Side-chain swaps in a minibinder against a DUF4240 domain-containing protein

The starting design was a 72-residue minibinder that laid two helices against a DUF4240 domain-containing protein from Bacteroidota. All structures and binding outcomes described here came from computational prediction, not measurement.

Target sequence: MKNIIYKILWSTIEDFVGLWEILWELNSLLPEKSHKENLESVRKILKYFLEQNLVTFYMNKWGNDELEGLSSNEAILFLKDEKYWNAPAINEMCIKIGNTEKGEKFYNEELVSDFI

Starting binder sequence: MSRRRRERRLRRIRRRFELARQNYKVLGISPEEFLEFLRVLFIVYVRRFPDDAEEIREIYEEFVSEVEEAAR

Co-folded model of the target and the binder:
């Protein structure tokens, strides 16, 4: 679970990433788990990231550059909305995830301490 | 734009196509619906990275060919 958490955090550092893409990543990392189980796991992991200010959520029309930042409280409510866990059509509203400075430090410091 | 940054970007894009391919059957998406998603994904990345459009098209066409062959 720790390694999976860091892989998910890295995805948000590497580039803006959609909610559905994080779920798809967990499906690929844990193919023995059901879709429902992986969805609940991703919801818990992302809720933790939001509560710890490791990531920021954004509203985005898919395929457009504009990202509208959400507060952590708003973002936590969107985790419950089934709509945003499916792949969007072009120009459809979706949720994107990006990093924070704290999230990058968390990732980098844990990797360093893990490889002593 | 540096060559290393561009190469990392293209690897990320390829990984996103691969991730979609790994998931579409489990999600119950038909090959036709999946081909439409791949087209949308191609458009999204070309809009974002127009200077890499040719390389992104090559990636897209590889995945389309795999889906079309599997559907025959």
């Amino acid at each position: 679970m720790k390694n999976i958490i860091y892989k998910i955090l890295w995805s948000t550092i590497e580039d803006f990433v959609g909610l559905w893409e994080i779920l798809w990543e967990l499906n690929s990392l844990l193919p023995e788990k059901s879709h429902k189980e992986n969805l609940e796991s991703v919801r818990k992991i992302l809720k933790y990231f939001l509560e710890q200010n490791l990531v920021t959520f954004y509203m985005n029309k898919w395929g457009n550059d504009e990202l509208e930042g959400l507060s952590s409280n708003e973002a936590i409510l969107f985790l419950k909305d089934e709509k945003y866990w499916n792949a969007p059509a072009i120009n459809e509203m979706c949720i994107k995830i990006g990093n924070t400075e704290k999230g990058e430090k968390f990732y980098n410091e844990e990797l360093v301490s893990d490889f002593i | 734009m540096s060559r290393r940054r561009r190469e990392r970007r293209l690897r990320r894009i390829r990984r996103r196509f691969e991730l979609a391919r790994q998931n579409y059957k489990v999600l119950g998406i038909s090959p036709e619906e999946f081909l439409e998603f791949l087209r949308v994904l191609f458009i999204v990345y070309v809009r974002r990275f127009p200077d890499d459009a040719e390389e992104i098209r090559e990636i897209y066409e590889e995945f389309v060919s795999e889906v079309e062959e599997a559907a025959r």

The binder's first helix ran along the target's E14, W24, E25 and S28, while its second covered the target's W62, G63 and I90. Arginines on both helices formed salt bridges with the target's E14 or D15. Each trial altered the incumbent, the best design up to that point.

The first trial combined R15->H and R16->K. Binder R15 had formed a salt bridge with target E14, while R16 only grazed the surface near E21. The pair helped predicted binding and was carried forward. H15 hydrogen-bonded to target E25, and K16 lay against E21 in a salt bridge, although binder N23 lost its bond to S28. The new pairings with acidic side chains probably outweighed the losses.

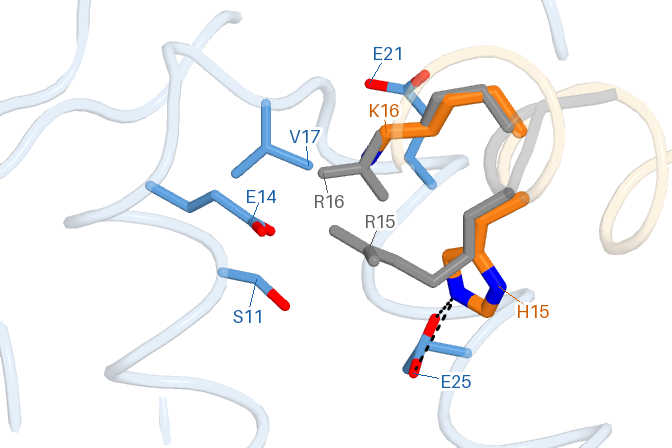
R15->H and R16->K near target E14, E21 and E25, with old side chains gray, new ones orange and target residues blue. Only one of the repeated predictions is pictured each time, with dashes for its possible hydrogen bonds; the description keeps to bonds found in a majority of the models.

Next came L27->M and R48->F. Binder L27 had touched target W24 and H35, and R48 had paired with D15. Modelled binding deteriorated, and the incumbent stayed. M27 kept the same partners, while F48 rested against target G63, N64 and D65. A phenyl ring may have suited that polar loop poorly, but neither swap was tested alone.

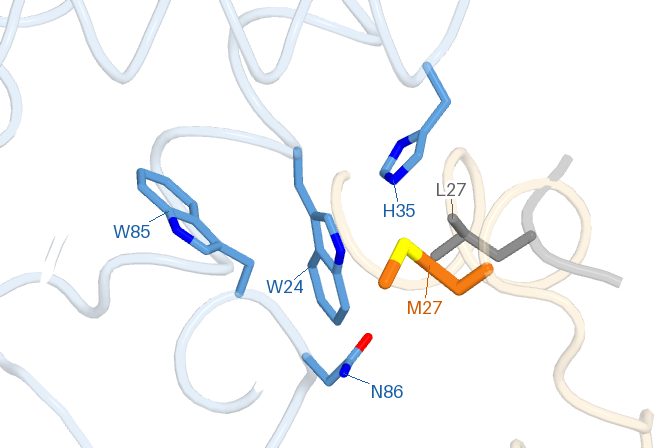
L27->M beside target W24 and H35.

The third trial paired R12->I with F37->Y. Binder R12 had lain against target E14, and F37 against W24, W62 and A87. This variant was predicted to be a better binder and became the incumbent. I12 still touched E14, while Y37 kept the ring's contacts and added a hydrogen bond to target W20, plausibly contributing to the gain. Binder N23 also recovered its bond to S28.

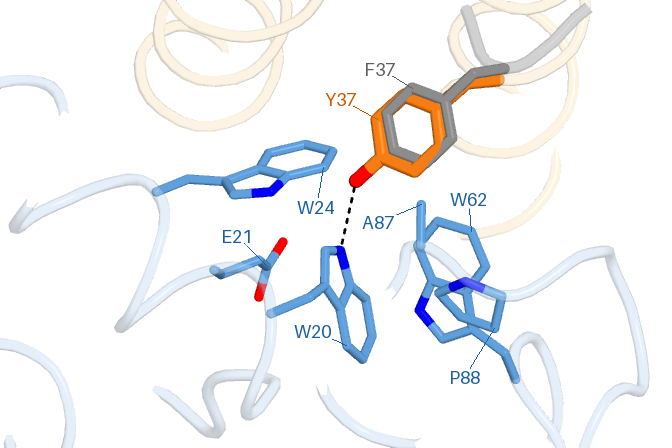
F37->Y among target W20, W24, W62 and A87.

V26->I and V40->A followed. Binder V26 had no steady target contact, whereas V40 met W62 and I90. The computed grip tightened, and both swaps were kept. I26 likewise made no lasting contact, A40 retained both partners, and binder I43 now reached target I90. The smaller, helix-friendly alanine may have let the second helix settle closer, though an indirect effect of I26 remained possible.

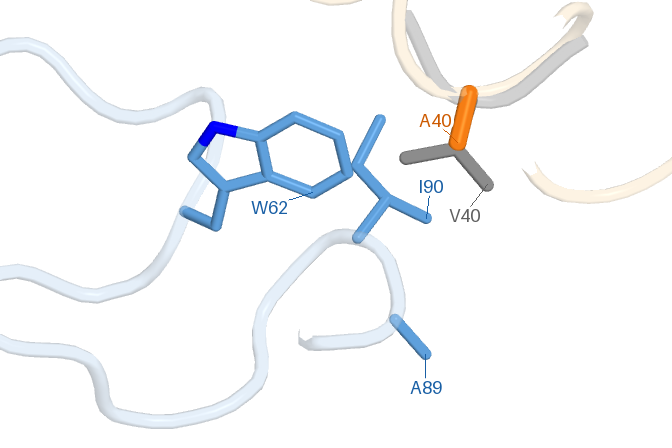
V40->A beside target W62 and I90.

The fifth trial introduced L27->V and L41->M, where the binder's leucines touched target W24 and W62, respectively. The predicted binding verdict was steady, so the incumbent remained. Each replacement met the same tryptophan as before, suggesting that these positions tolerated some variety in hydrophobic shape.

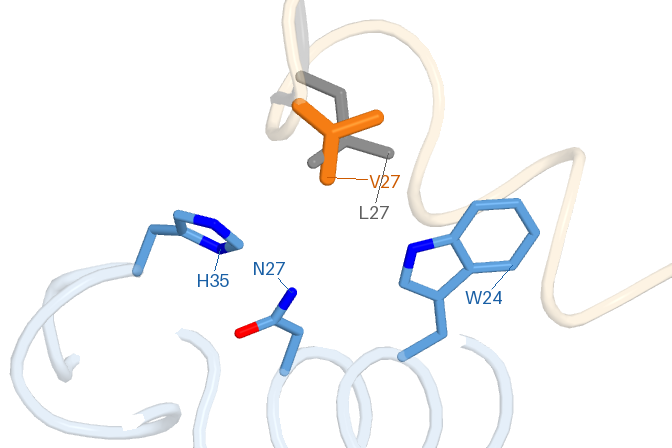
L27->V near target W24 and H35.

L41->M was then combined with R48->Q, replacing the binder's leucine against target W62 and its arginine paired with D15. The swaps neither helped nor hurt modelled binding and were not adopted. M41 stayed against W62, and Q48 had no steady partner, while binder R8 and I12 gained contacts with E14 and D15, respectively. The salt bridge therefore appeared dispensable, at least with these additions.

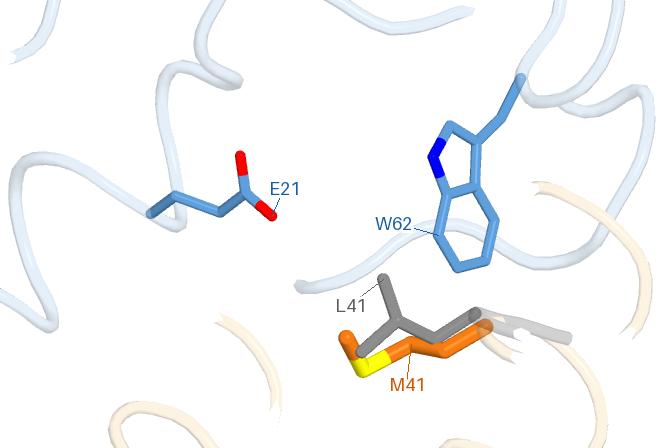
L41->M near target W62 and E21.

The seventh trial made A20->F and Y37->H. Both binder residues had touched target W24, and Y37 also met W62 and A87 and hydrogen-bonded to W20. Predicted binding deteriorated sharply, and the variant was dropped. F20 still touched W24, but H37 merely brushed A87. Histidine apparently could not fill the tyrosine's place among the tryptophans, and phenylalanine may have crowded a space suited to alanine.

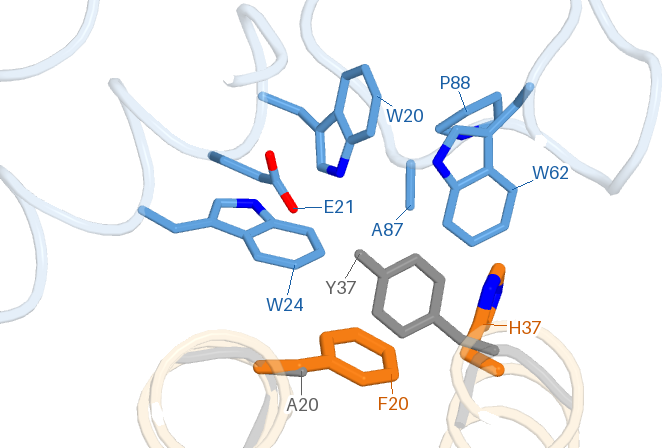
A20->F and Y37->H near target W20, W24, W62 and A87.

L19->Y was tried with N23->F. Binder L19 had lain across target W24 and E25, while N23 rested against W24 and hydrogen-bonded to its backbone, N27 and S28. The result was a far poorer binder in the prediction and was discarded. Y19 additionally reached S28, and F23 touched W24 and H35. However, the hydrogen bonds from position 23 vanished, along with those of binder H15 and Q22, and extra ring contacts apparently could not compensate.

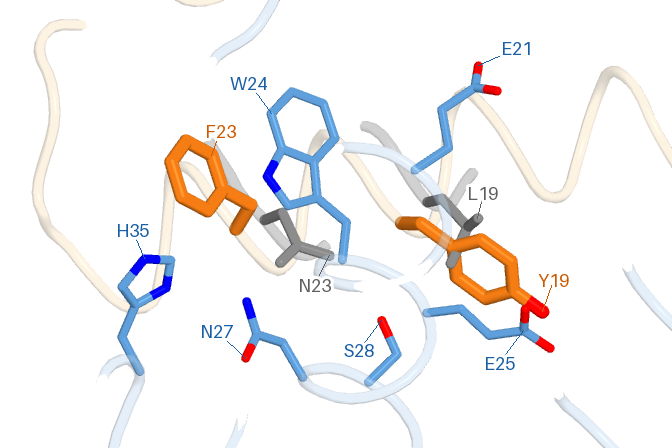
L19->Y and N23->F along target W24, E25, N27 and S28.

The ninth trial combined K16->Q and I43->L. Binder K16 had formed a salt bridge with target E21, and I43 had touched I90. The expected grip neither tightened nor loosened, leaving the incumbent in place. Q16 still lay against E21 without the charge pairing, and L43 still met I90, suggesting that contact mattered more here than exact residue identity.

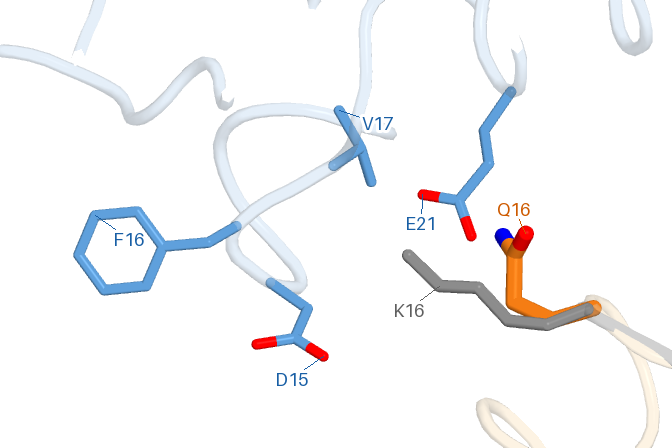
K16->Q near target V17 and E21.

Q22->D was next paired with L41->M. Binder Q22 had hydrogen-bonded to target S28, and L41 had touched W62. The computed verdict was that binding worsened, so neither was kept. M41 held its contact, but D22 scarcely reached S28. Since L41->M had appeared in two neutral variants, the aspartate was the likelier cause, perhaps by bringing negative charge toward an acidic surface.

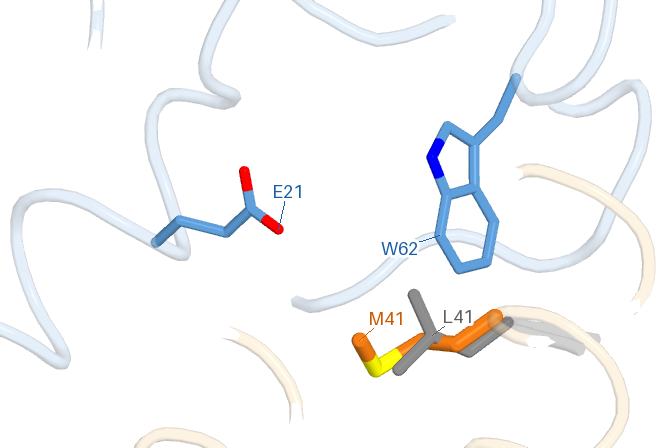
L41->M beside target W62 and E21.

The eleventh trial joined L19->M to N23->F, replacing the binder's leucine over target W24 and E25 and its asparagine bonded to W24, N27 and S28. The pair severely hurt predicted binding and was set aside. M19 touched E25 and S28 but left W24, as did binder L27. F23 met W24 without any hydrogen bonds, a loss shared with the earlier F23 variant and a likely cause in both.

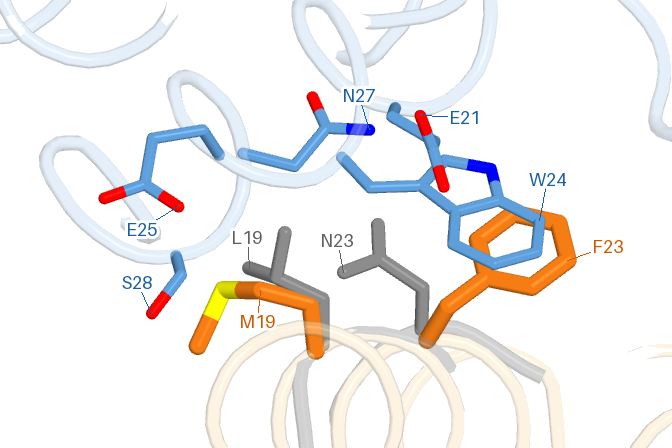
L19->M and N23->F near target W24, E25, N27 and S28.

R11->K and N23->K came next. Binder R11 had no steady partner, unlike N23 with its three hydrogen bonds. Modelled binding deteriorated greatly, and the incumbent stood. K11 made no lasting contact, K23 only leaned against target W24, and binder A20 and L27 both lost that tryptophan. Even a polar side chain apparently could not reproduce the bonding geometry of asparagine's short amide.

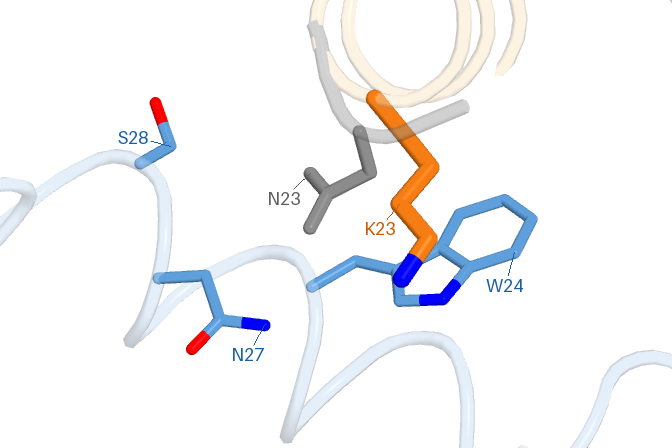
N23->K near target W24, N27 and S28.

The thirteenth trial made A20->R and V44->F. Binder A20 had sat against target W24, and V44 against W62 and G63. The variant was predicted to be a much poorer binder and was rejected. It could not be placed reliably on the target, so its contacts were unknown. Enlarging two small interface residues may have kept the helices from seating.

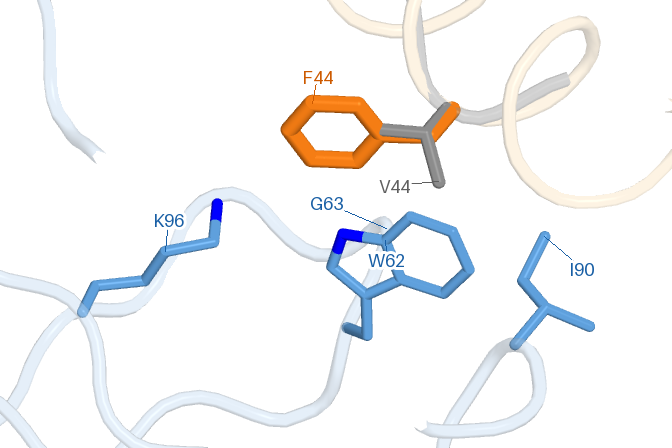
V44->F near target W62, G63 and I90, with the variant laid onto the earlier design's pose.

A20->F was then tried with R47->W. Binder A20 had touched target W24, and R47 by this stage hydrogen-bonded to the backbone of G63. The computed grip loosened greatly, and the swaps were dropped. F20 met target E21, W24 and W62, while W47 lay against D65 without the backbone bond. The ring at position 20 may have wedged the helices out of place, though the tryptophan could also have contributed.

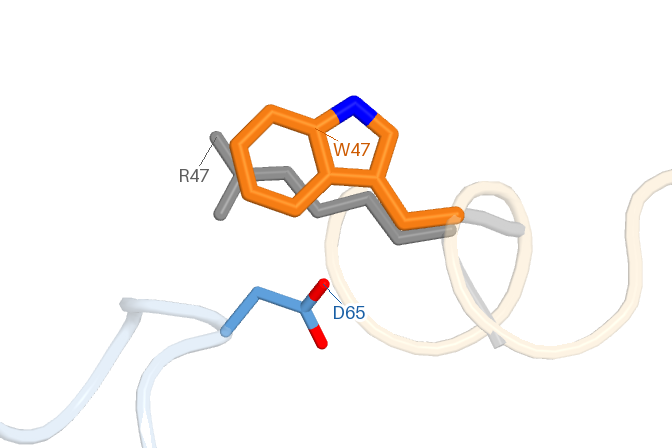
R47->W near target D65, with the old binder laid onto the new pose.

The fifteenth trial paired V44->D with R48->V. Binder V44 had covered target W62 and G63, and R48 had paired with D15. The predicted verdict was much worse binding, and the incumbent was retained. D44 only skimmed W62, G63 and K96, and V48 found no steady partner. Because the D15 salt bridge had been lost harmlessly before, placing a carboxylate at a hydrophobic contact was the more probable cause.

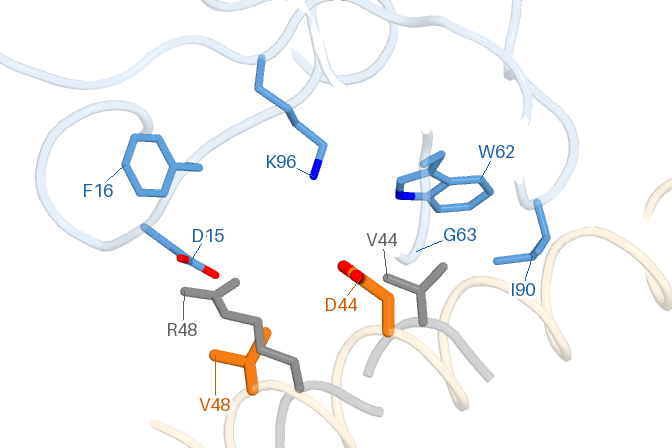
V44->D and R48->V near target D15, W62, G63 and K96.

R11->Q and A20->V followed. Binder R11 had made no steady contact, while A20 touched target W24. The pair hurt modelled binding and was not kept. Q11 remained unengaged and V20 still met W24, so the contacts did not explain the decline. Every variant that enlarged position 20 had fared worse, however, suggesting little room even for valine.

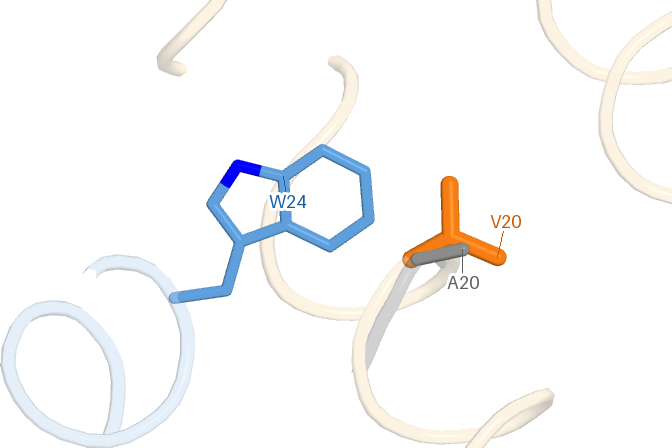
A20->V beside target W24.

The seventeenth trial combined Q22->D and Y37->L. Binder Q22 had bonded to target S28, while Y37 had bonded to W20 and touched W24, W62 and A87. Predicted binding deteriorated, and the incumbent remained. D22 kept the S28 hydrogen bond this time, but L37 touched only W24. The lost aromatic contacts probably mattered, and the aspartate's charge may have added a penalty.

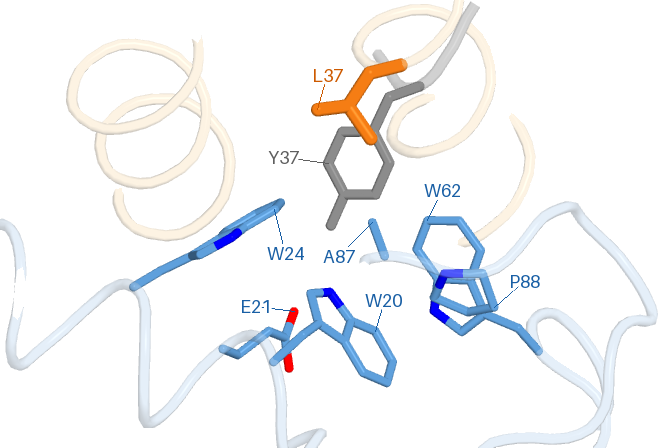
Y37->L among target W20, W24, W62 and A87.

The best design overall came from the fourth trial and carried R12->I, R15->H, R16->K, V26->I, F37->Y and V40->A. It was predicted to bind far better than the starting design, with a confidently modelled interface.

Final binder sequence: MSRRRRERRLRIIRHKFELARQNYKILGISPEEFLEYLRALFIVYVRRFPDDAEEIREIYEEFVSEVEEAAR

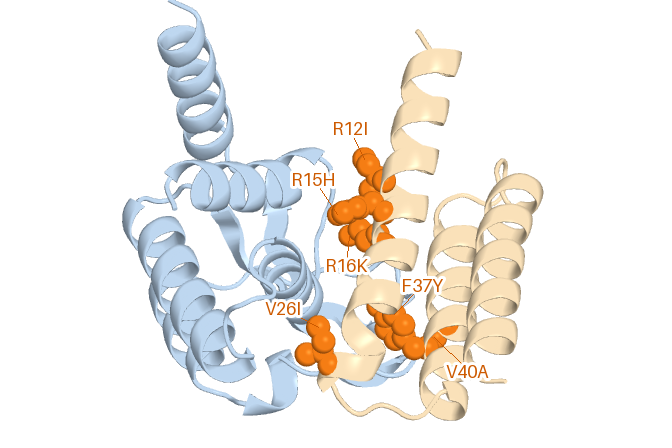
The final complex, with the target pale blue, the binder pale orange and side chains differing from the start as orange spheres.

Although swaps were always tested in pairs, the predictions favored a close fit around target W24 and W62. On the binder, this meant asparagine at 23 to bond with the W24 backbone, N27 and S28, and tyrosine at 37 to span both tryptophans and bond with W20. Compact nonpolar residues suited positions 20, 40 and 44, namely alanine, alanine and valine, with further hydrophobic cover from 19, 27, 41 and 43. Around this core, the favored design paired binder H15 with target E25, Q22 with S28 and R47 with the G63 backbone, while the salt bridges from binder K16 and R48 appeared replaceable. The predictions argued against enlarging position 20, replacing N23, putting histidine or leucine at 37, adding bulk or charge at 44, and placing aspartate at 22.